# Mutations in a minibinder against a DinB-like protein

The target is a DinB-like domain-containing protein from Gemmatimonadota.

Target sequence: MTTPTLEWWQRGPIDGIPDMLQPVAHMLLQMRDEVPAVVSALPLQAWNARPANVASVGYHVRHIAGVLDRLFTYSRGESLNDEQFAALRREGDAVVEGEPAILLDRLSARVDVCLAELRRIDASTLADVRLIGRAKLPSTVLGCIVHGAEHSMRHLGQLIVTARVATETGA

Starting binder sequence: DRFERYRRALKAFLEAFEEYKKGKISRSEFLAKMYKLSQYFDGYGYYYFYYFYYVFNWYDYRYKKR

The two are predicted to dock like this:
Amino acid sequence: MTTPTLEWWQRGPIDGIPDMLQPVAHMLLQMRDEVPAVVSALPLQAWNARPANVASVGYHVRHIAGVLDRLFTYSRGESLNDEQFAALRREGDAVVEGEPAILLDRLSARVDVCLAELRRIDASTLADVRLIGRAKLPSTVLGCIVHGAEHSMRHLGQLIVTARVATETGA
Amino acid sequence: DRFERYRRALKAFLEAFEEYKKGKISRSEFLAKMYKLSQYFDGYGYYYFYYFYYVFNWYDYRYKKR
């Protein structure tokens, strides 16, 4: 019955992705595996619960997808468009019936887009200057991408704990 | 400019890593270059330096380059 699966960081290279970006790909794939495993069976009220007034599971799922979209946009030297700003503002909205599956599908699709972008990145450009946000904070192509993956894993950790607490209060 | 020093060190790491992968420099030569480059990182810059060593160790262990 046991099907032990190595975590992505213990697996070999992801095809087509530059060596410098392999840890990014591993983190994105690990997050994409773990989010649905934690949240797909949660009732809707657990998606919206805010124990200790922390961000909800729903916020984390939306935010992970949004931050990946935004940081990869910055990694291309682009600014956010109106739709991206609107999505950012809605990350805290209540999750309604029917939405959990949609949000998980969007998150999974976002990871596919990110992996495809990693395959297209010329490793010689990783040190190129990039500016983040309206404050124009200096970073690099690599900095934007690594931060996106790191941030996704940070929110995954918060999501796991929040989901557990939300279900404990409902038992 | 602190950011530009960090960016140039990143570029130097990328070049040295390619040289190591191609066998143009030894493991010890690469590590000596990494030590020299570490002097350009402080504060937030250590995050990138740590990432570089992680990538190198993952590559080296996986492919067992000598």

All structures and binding outcomes described here are computed, not measured.

(1) What L10V produces is weaker predicted binding than that of the starting design, which serves as the template. In binder helix 1, Leu10 rests against target Ala127, Thr140 and Leu142. The shorter valine no longer reaches Thr140, and binder Arg7 loses its hydrogen bond to the Ala127 backbone. These losses apparently outweigh a new contact between binder Tyr51 and target Val24, and the mutation is not kept.

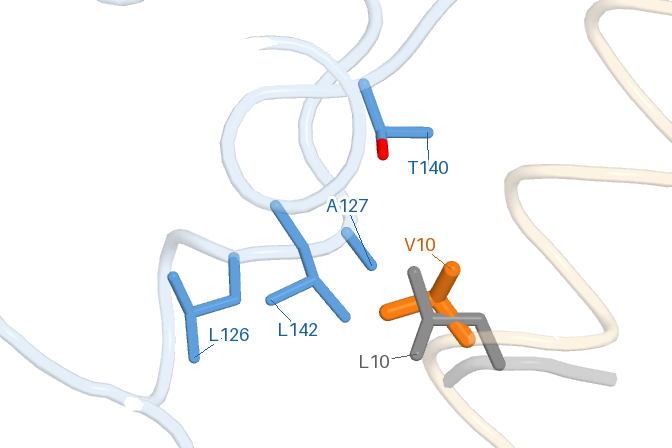
Binder mutation L10V, with the old side chain in gray, the new one in orange, and target Leu126, Ala127, Thr140 and Leu142 in blue. Each close-up shows one of several predicted models, with close polar atoms joined by dashes; some don't hold up in repeat predictions, and the text doesn't count them.

(2) Variant Y47M behaves in the prediction as a binder roughly equivalent to the template. Tyr47, in binder helix 3, lies against target Val146 and Glu150, whereas methionine finds no lasting partner. The tyrosine's contacts therefore seem to contribute little. The template is unchanged.

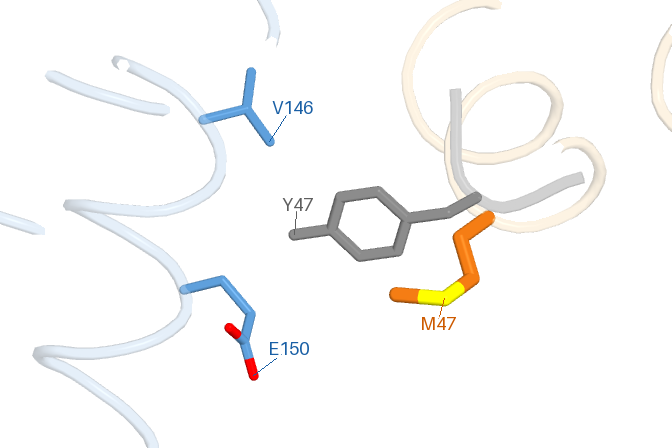
Binder mutation Y47M beside target Val146 and Glu150.

(3) Relative to the template, F3I with Y50E makes the modelled interaction weaker. Phe3 in binder helix 1 covers target Val129, Pro138, Ser139 and Thr140, all in strands, and isoleucine gives up Thr140. Binder Arg7 also leaves Thr140 and binder Phe52 leaves target Met20, although binder Tyr48 gains a hydrogen bond to the Thr140 backbone. Position 50 in helix 3 has no stable contact either way, so loss of the broad ring at position 3 is the likelier cause, though this candidate does not isolate it. Neither mutation is kept.

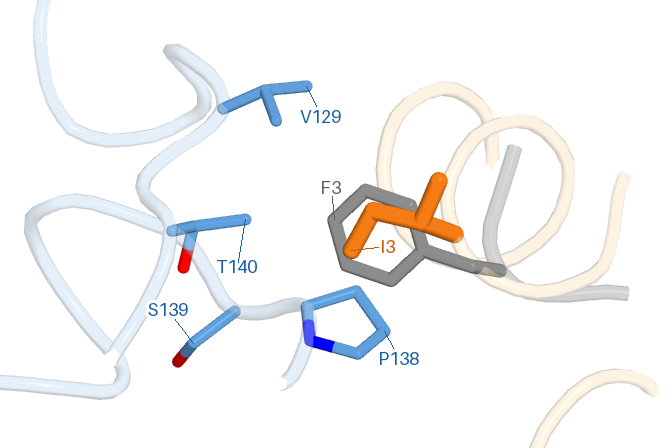
Binder mutation F3I with target Val129, Pro138, Ser139 and Thr140.

(4) For the variant combining F3Y, K11Q and F52N, binding is predicted to deteriorate. Binder Tyr3 trades contact with target Thr140 for a hydrogen bond to the Ser139 backbone, while Gln11 meets target Ala127 as the lysine does. In binder helix 3, Phe52 sits against target Met20, but the small, polar Asn52 only grazes Met20 and Leu142. Poorer nonpolar packing at either aromatic position could be responsible, and the template stands.

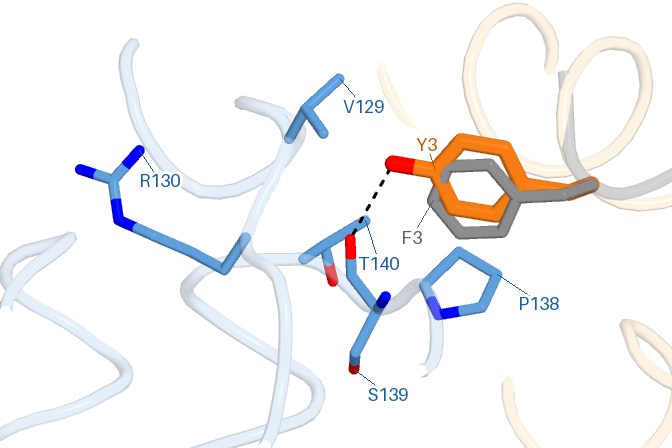
Binder mutation F3Y with target Val129, Arg130, Pro138, Ser139 and Thr140.

(5) The thing to know about L10V, L14I and R62K together is that they weaken the computed interaction. Binder Val10 retains only target Ala127, and Ile14, a helical turn away, keeps target Leu126 but loses Met20. Binder Arg7 and Tyr51 also lose their packing against target Thr140 and Met20, respectively. In helix 3, Lys62 settles against target Gly12 and Pro13, which arginine only brushes. L10V is unfavorable alone and may suffice to explain the result. All three are set aside.

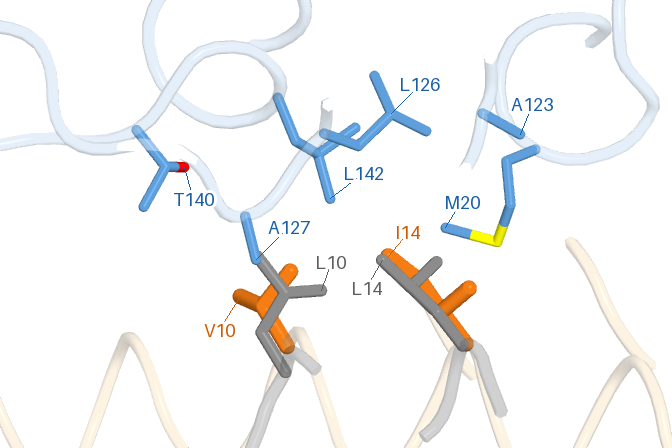
Binder mutations L14I and L10V with target Met20, Ala123, Leu126, Ala127, Thr140 and Leu142.

(6) What L10F produces is essentially unaltered predicted binding. Phenylalanine keeps the leucine's contacts with target Ala127, Thr140 and Leu142 and extends to Leu126, which binder Leu14 in turn gives up. The site appears to have room for a ring, but the extra bulk may simply redistribute packing between neighbors. The template keeps Leu10.

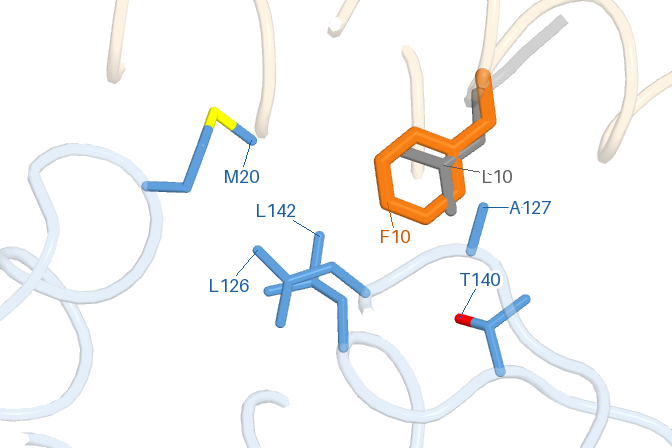
Binder mutation L10F among target Met20, Leu126, Ala127, Thr140 and Leu142.

(7) Relative to the template, K21H makes the predicted interaction weaker. Lys21 in binder helix 1 forms a salt bridge with target Asp19. Histidine, shorter and mostly uncharged at neutral pH, offers a hydrogen bond instead, and binder Tyr59 loses contact with the same aspartate. This suggests that Asp19 is better served by a long, positively charged partner, and Lys21 stays.

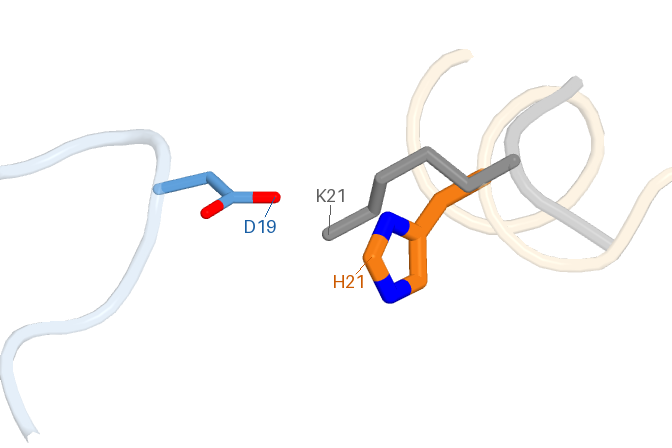
Binder mutation K21H beside target Asp19.

(8) For the R7I variant, modelled binding deteriorates. Arg7 in binder helix 1 donates a hydrogen bond to the backbone of target Ala127 and lies along Ala127, Val129 and Thr140. The isoleucine side chain cannot form that bond and only skims these residues. Both the reach and the polar tip of arginine probably matter, and it is retained.

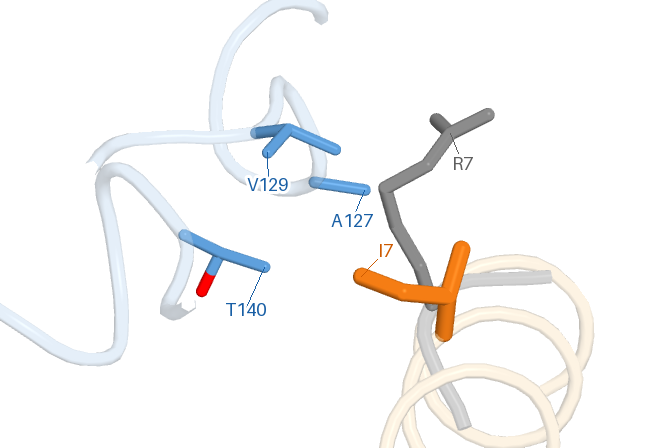
Binder mutation R7I with target Ala127, Val129 and Thr140.

(9) The point about L14W is that it weakens the predicted interaction. Binder Leu14 fits against target Met20 and Leu126, whereas tryptophan lies against Ala123 and Ser124 instead. Binder Phe17 and Tyr51 lose their packing with Met20, and binder Tyr48 parts from target Gly143, although binder Tyr63 gains target Pro13. The indole seems too large for the leucine's place and may unsettle the surrounding interface. It is not adopted.

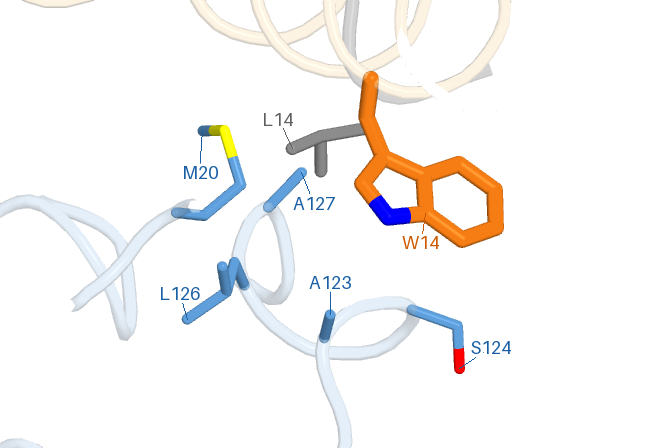
Binder mutation L14W with target Met20, Ala123, Ser124, Leu126 and Ala127.

(10) Variant R62N behaves as an improved binder in the prediction. Near the end of binder helix 3, Arg62 makes only glancing contact with target loop residues Gly12 and Pro13. Asparagine settles against Pro13, as does the adjacent binder Tyr63, while binder Tyr47 loses target Val146. A compact, neutral side chain may let this end of the helix sit more closely on the loop. This candidate becomes the template.

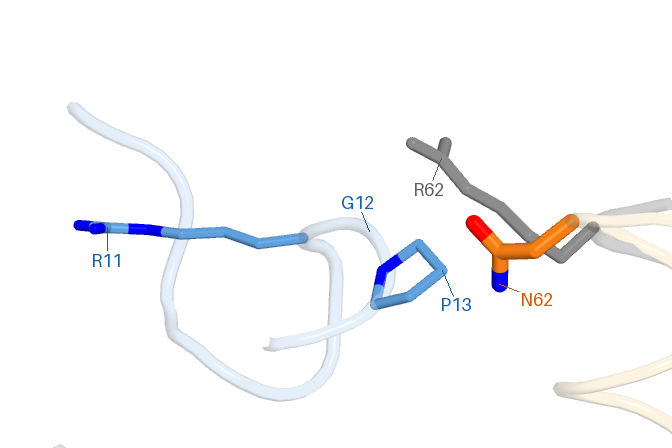
Binder mutation R62N beside target Arg11, Gly12 and Pro13.

(11) Relative to the template, the combination of L10I, S38E and Y47F makes the computed interaction stronger. Binder Phe47 engages target Val146, where Tyr47 by now has no stable contact. Binder Ile10 keeps target Ala127 but releases Thr140 and Leu142, and binder Arg7 also leaves Thr140. Binder helix 3 takes up both, with Tyr48 hydrogen bonding to Thr140 and joining Tyr51 against Leu142. Glu38 in helix 2, like the serine, has no regular target partner. Closer engagement of helix 3 may explain the gain, but no single mutation can be credited. All three are carried forward.

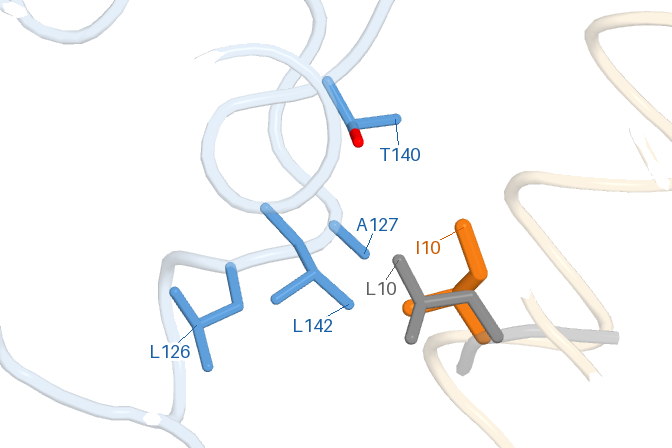
Binder mutation L10I with target Leu126, Ala127, Thr140 and Leu142.

(12) For the variant carrying F13Y, Y51L and N62L, predicted binding deteriorates sharply. Binder Tyr51 hydrogen bonds to the backbone of target Met20 and contacts Met20, Pro23, Leu142 and Val146; leucine forfeits the bond along with Pro23 and Val146. Binder Leu62 loses the asparagine's contact with target Pro13. In helix 1, Tyr13 meets Met20 as phenylalanine does, but binder Phe17 no longer does so. Removing a tyrosine that spans two helical segments of the target is plausibly the main cost, although it is not tested alone. The template stands.

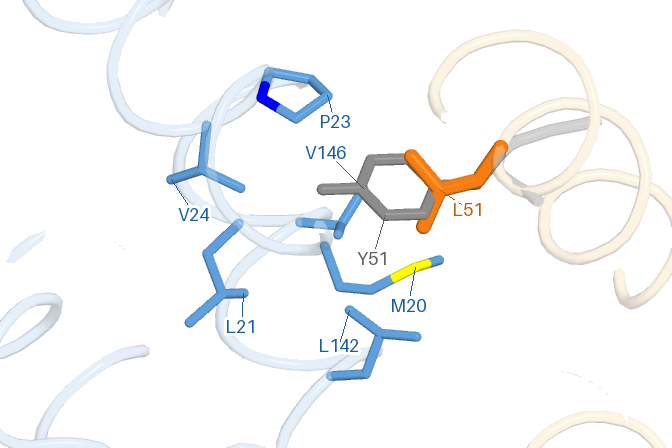
Binder mutation Y51L among target Met20, Leu21, Pro23, Val24, Leu142 and Val146.

(13) The thing to know about F3D is that it weakens the modelled interaction. Of target Val129, Pro138, Ser139 and Thr140, all covered by binder Phe3, aspartate reaches only Pro138. A small, charged side chain seems a poor substitute for a flat, nonpolar ring on this strand surface. Phe3 remains.

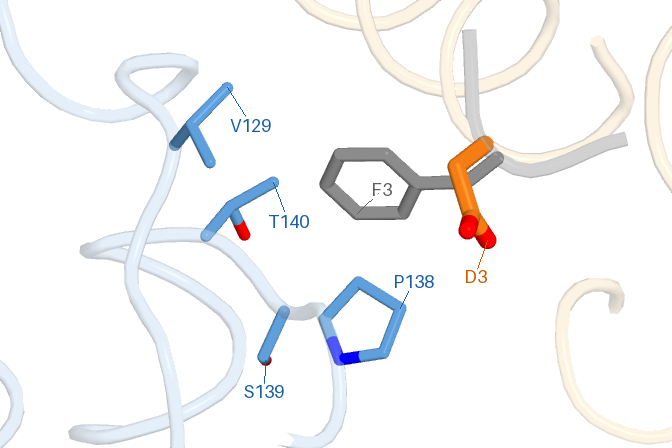
Binder mutation F3D with target Val129, Pro138, Ser139 and Thr140.

(14) What L14E and N62M jointly produce is weaker predicted binding. Binder Glu14 preserves the leucine's contacts with target Met20 and Leu126, but places a charge against these nonpolar residues. Binder position 62 shifts from target Pro13 to Gly12, and binder Tyr63 and Phe52 lose Pro13 and Met20, respectively. Binder Ile10 gains target Thr140 and Leu142, and binder Trp58 bonds to the backbone of target Trp9. The cost of stripping water from the carboxylate, the altered loop contact, or both may outweigh these gains. Neither mutation is kept.

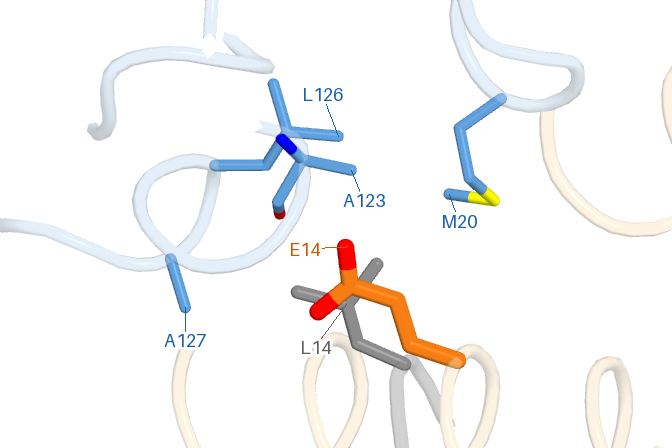
Binder mutation L14E with target Met20, Ala123, Leu126 and Ala127.

(15) The variant with R8E and A12L behaves computationally as an improved binder. Both positions lie in binder helix 1, and neither is in sustained contact with the target before or after. Elsewhere, binder Ile10 gains target Thr140 and binder Phe52 loses target Met20. The contacts do not explain the gain, which might arise indirectly from the binder's charge or internal packing. Both mutations enter the template.

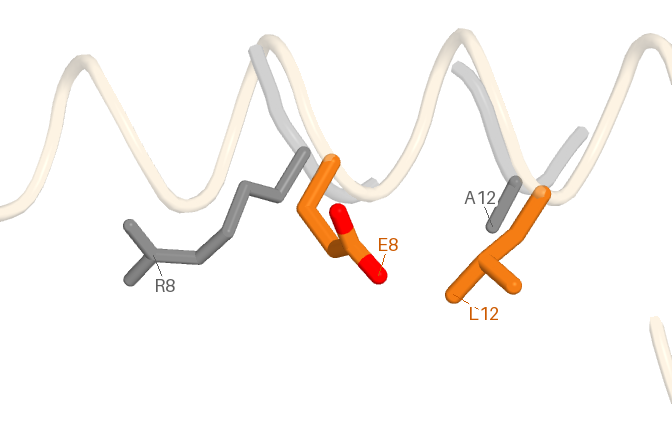
Binder mutations R8E and A12L, with no target residue near enough to be drawn.

(16) Relative to the template, K64L makes the predicted interaction neither appreciably stronger nor weaker. At this position near the end of binder helix 3, neither lysine nor leucine consistently reaches the target. Binder Phe47 picks up target His147 without evident benefit, and the template keeps Lys64.

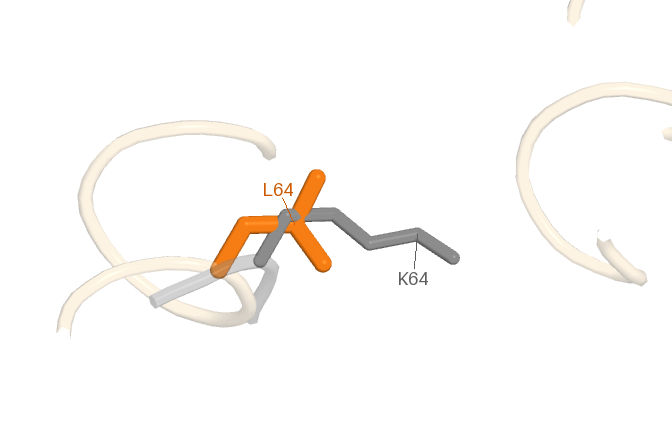
Binder mutation K64L, with no target residue close enough to show.

(17) For the Y54K variant, binding is expected to improve. Lysine at this helix 3 position lies against target Pro23, as tyrosine does, so the contact needs no ring. Further along the helix, binder Trp58 gains target Asp19 and binder Asn62 hydrogen bonds to the backbone of target Gly12. Binder Tyr51 loses its packing against target Met20 but keeps its hydrogen bond. The slimmer, flexible side chain may allow the end of the helix to seat better. This candidate becomes the template.

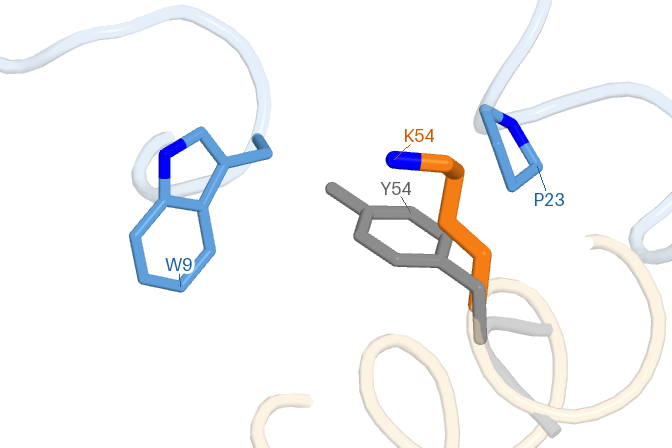
Binder mutation Y54K with target Trp9 and Pro23.

(18) The point about L14I is that it leaves the predicted interaction much as it is. In this template, binder Leu14 contacts only target Met20. Isoleucine keeps that contact and adds target Leu126, while binder Phe17 loses Met20. A nonpolar residue of the same size appears acceptable, which supports L10V as the liability in candidate 5, albeit on a different template. Leu14 is retained.

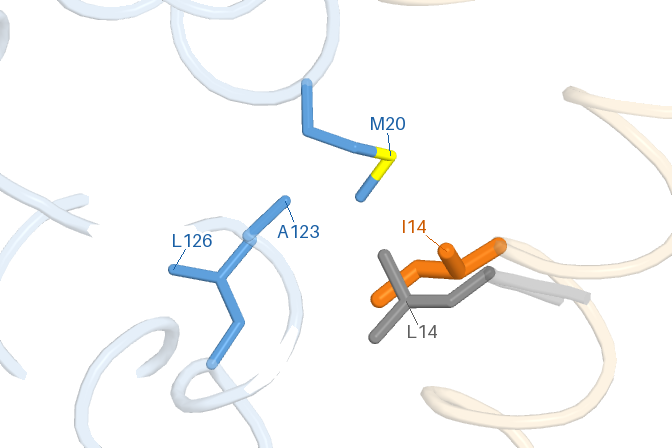
Binder mutation L14I with target Met20, Ala123 and Leu126.

(19) What Y50E produces is nearly unaltered computed binding. Neither tyrosine nor glutamate at this position in binder helix 3 holds a contact with the target. Although the template has changed since candidate 3, this tolerance points to F3I as the likely source of that loss. The mutation is not adopted.

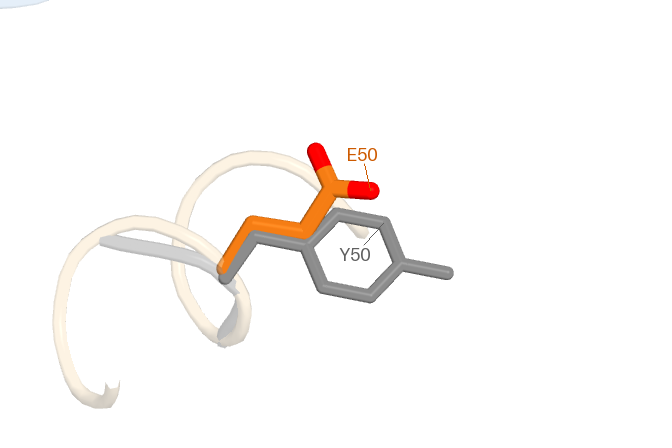
Binder mutation Y50E, with no target residue near enough to appear.

The best design overall is candidate 17, which carries R8E, L10I, A12L, S38E, Y47F, Y54K and R62N. It is predicted to bind far better than the starting design, and its interface is modelled with confidence.

Final binder sequence: DRFERYREAIKLFLEAFEEYKKGKISRSEFLAKMYKLEQYFDGYGYFYFYYFYKVFNWYDYNYKKR

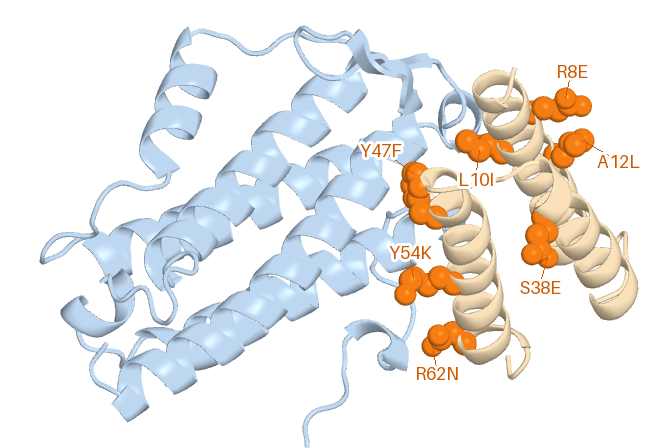
The final complex, with the target in pale blue, the binder in pale orange, and side chains that differ from the start as orange spheres.

Along binder helix 1, the predictions favor phenylalanine at position 3 over target Val129 and Pro138 to Thr140, arginine at 7 to reach the backbone of target Ala127, and lysine at 21 to pair with target Asp19. Position 10, facing target Ala127, Thr140 and Leu142, suits a nonpolar side chain larger than valine. Position 14 suits leucine or isoleucine against target Met20, which binder Phe13 and Phe17 also cover.

Along binder helix 3, the favored design places Phe47 against target Gly143, Val146 and His147, with hydrogen bonds from Tyr48 to target Thr140 and from Tyr51 to the backbone of target Met20, although none of these three residues is assessed in isolation. Single mutations support lysine at 54, beside target Pro23, and asparagine at 62, which in the final model bonds to the backbones of target Trp9 and Gly12. Binder Val55, Trp58, Tyr59, Tyr61 and Tyr63 extend the contact surface but are never varied.

The predictions argue against shortening the side chains at binder positions 3, 7, 10 and 21 and against tryptophan at 14. Less directly, because the evidence comes from combined mutations, they also disfavor a negative charge at 14 and the loss of Tyr51.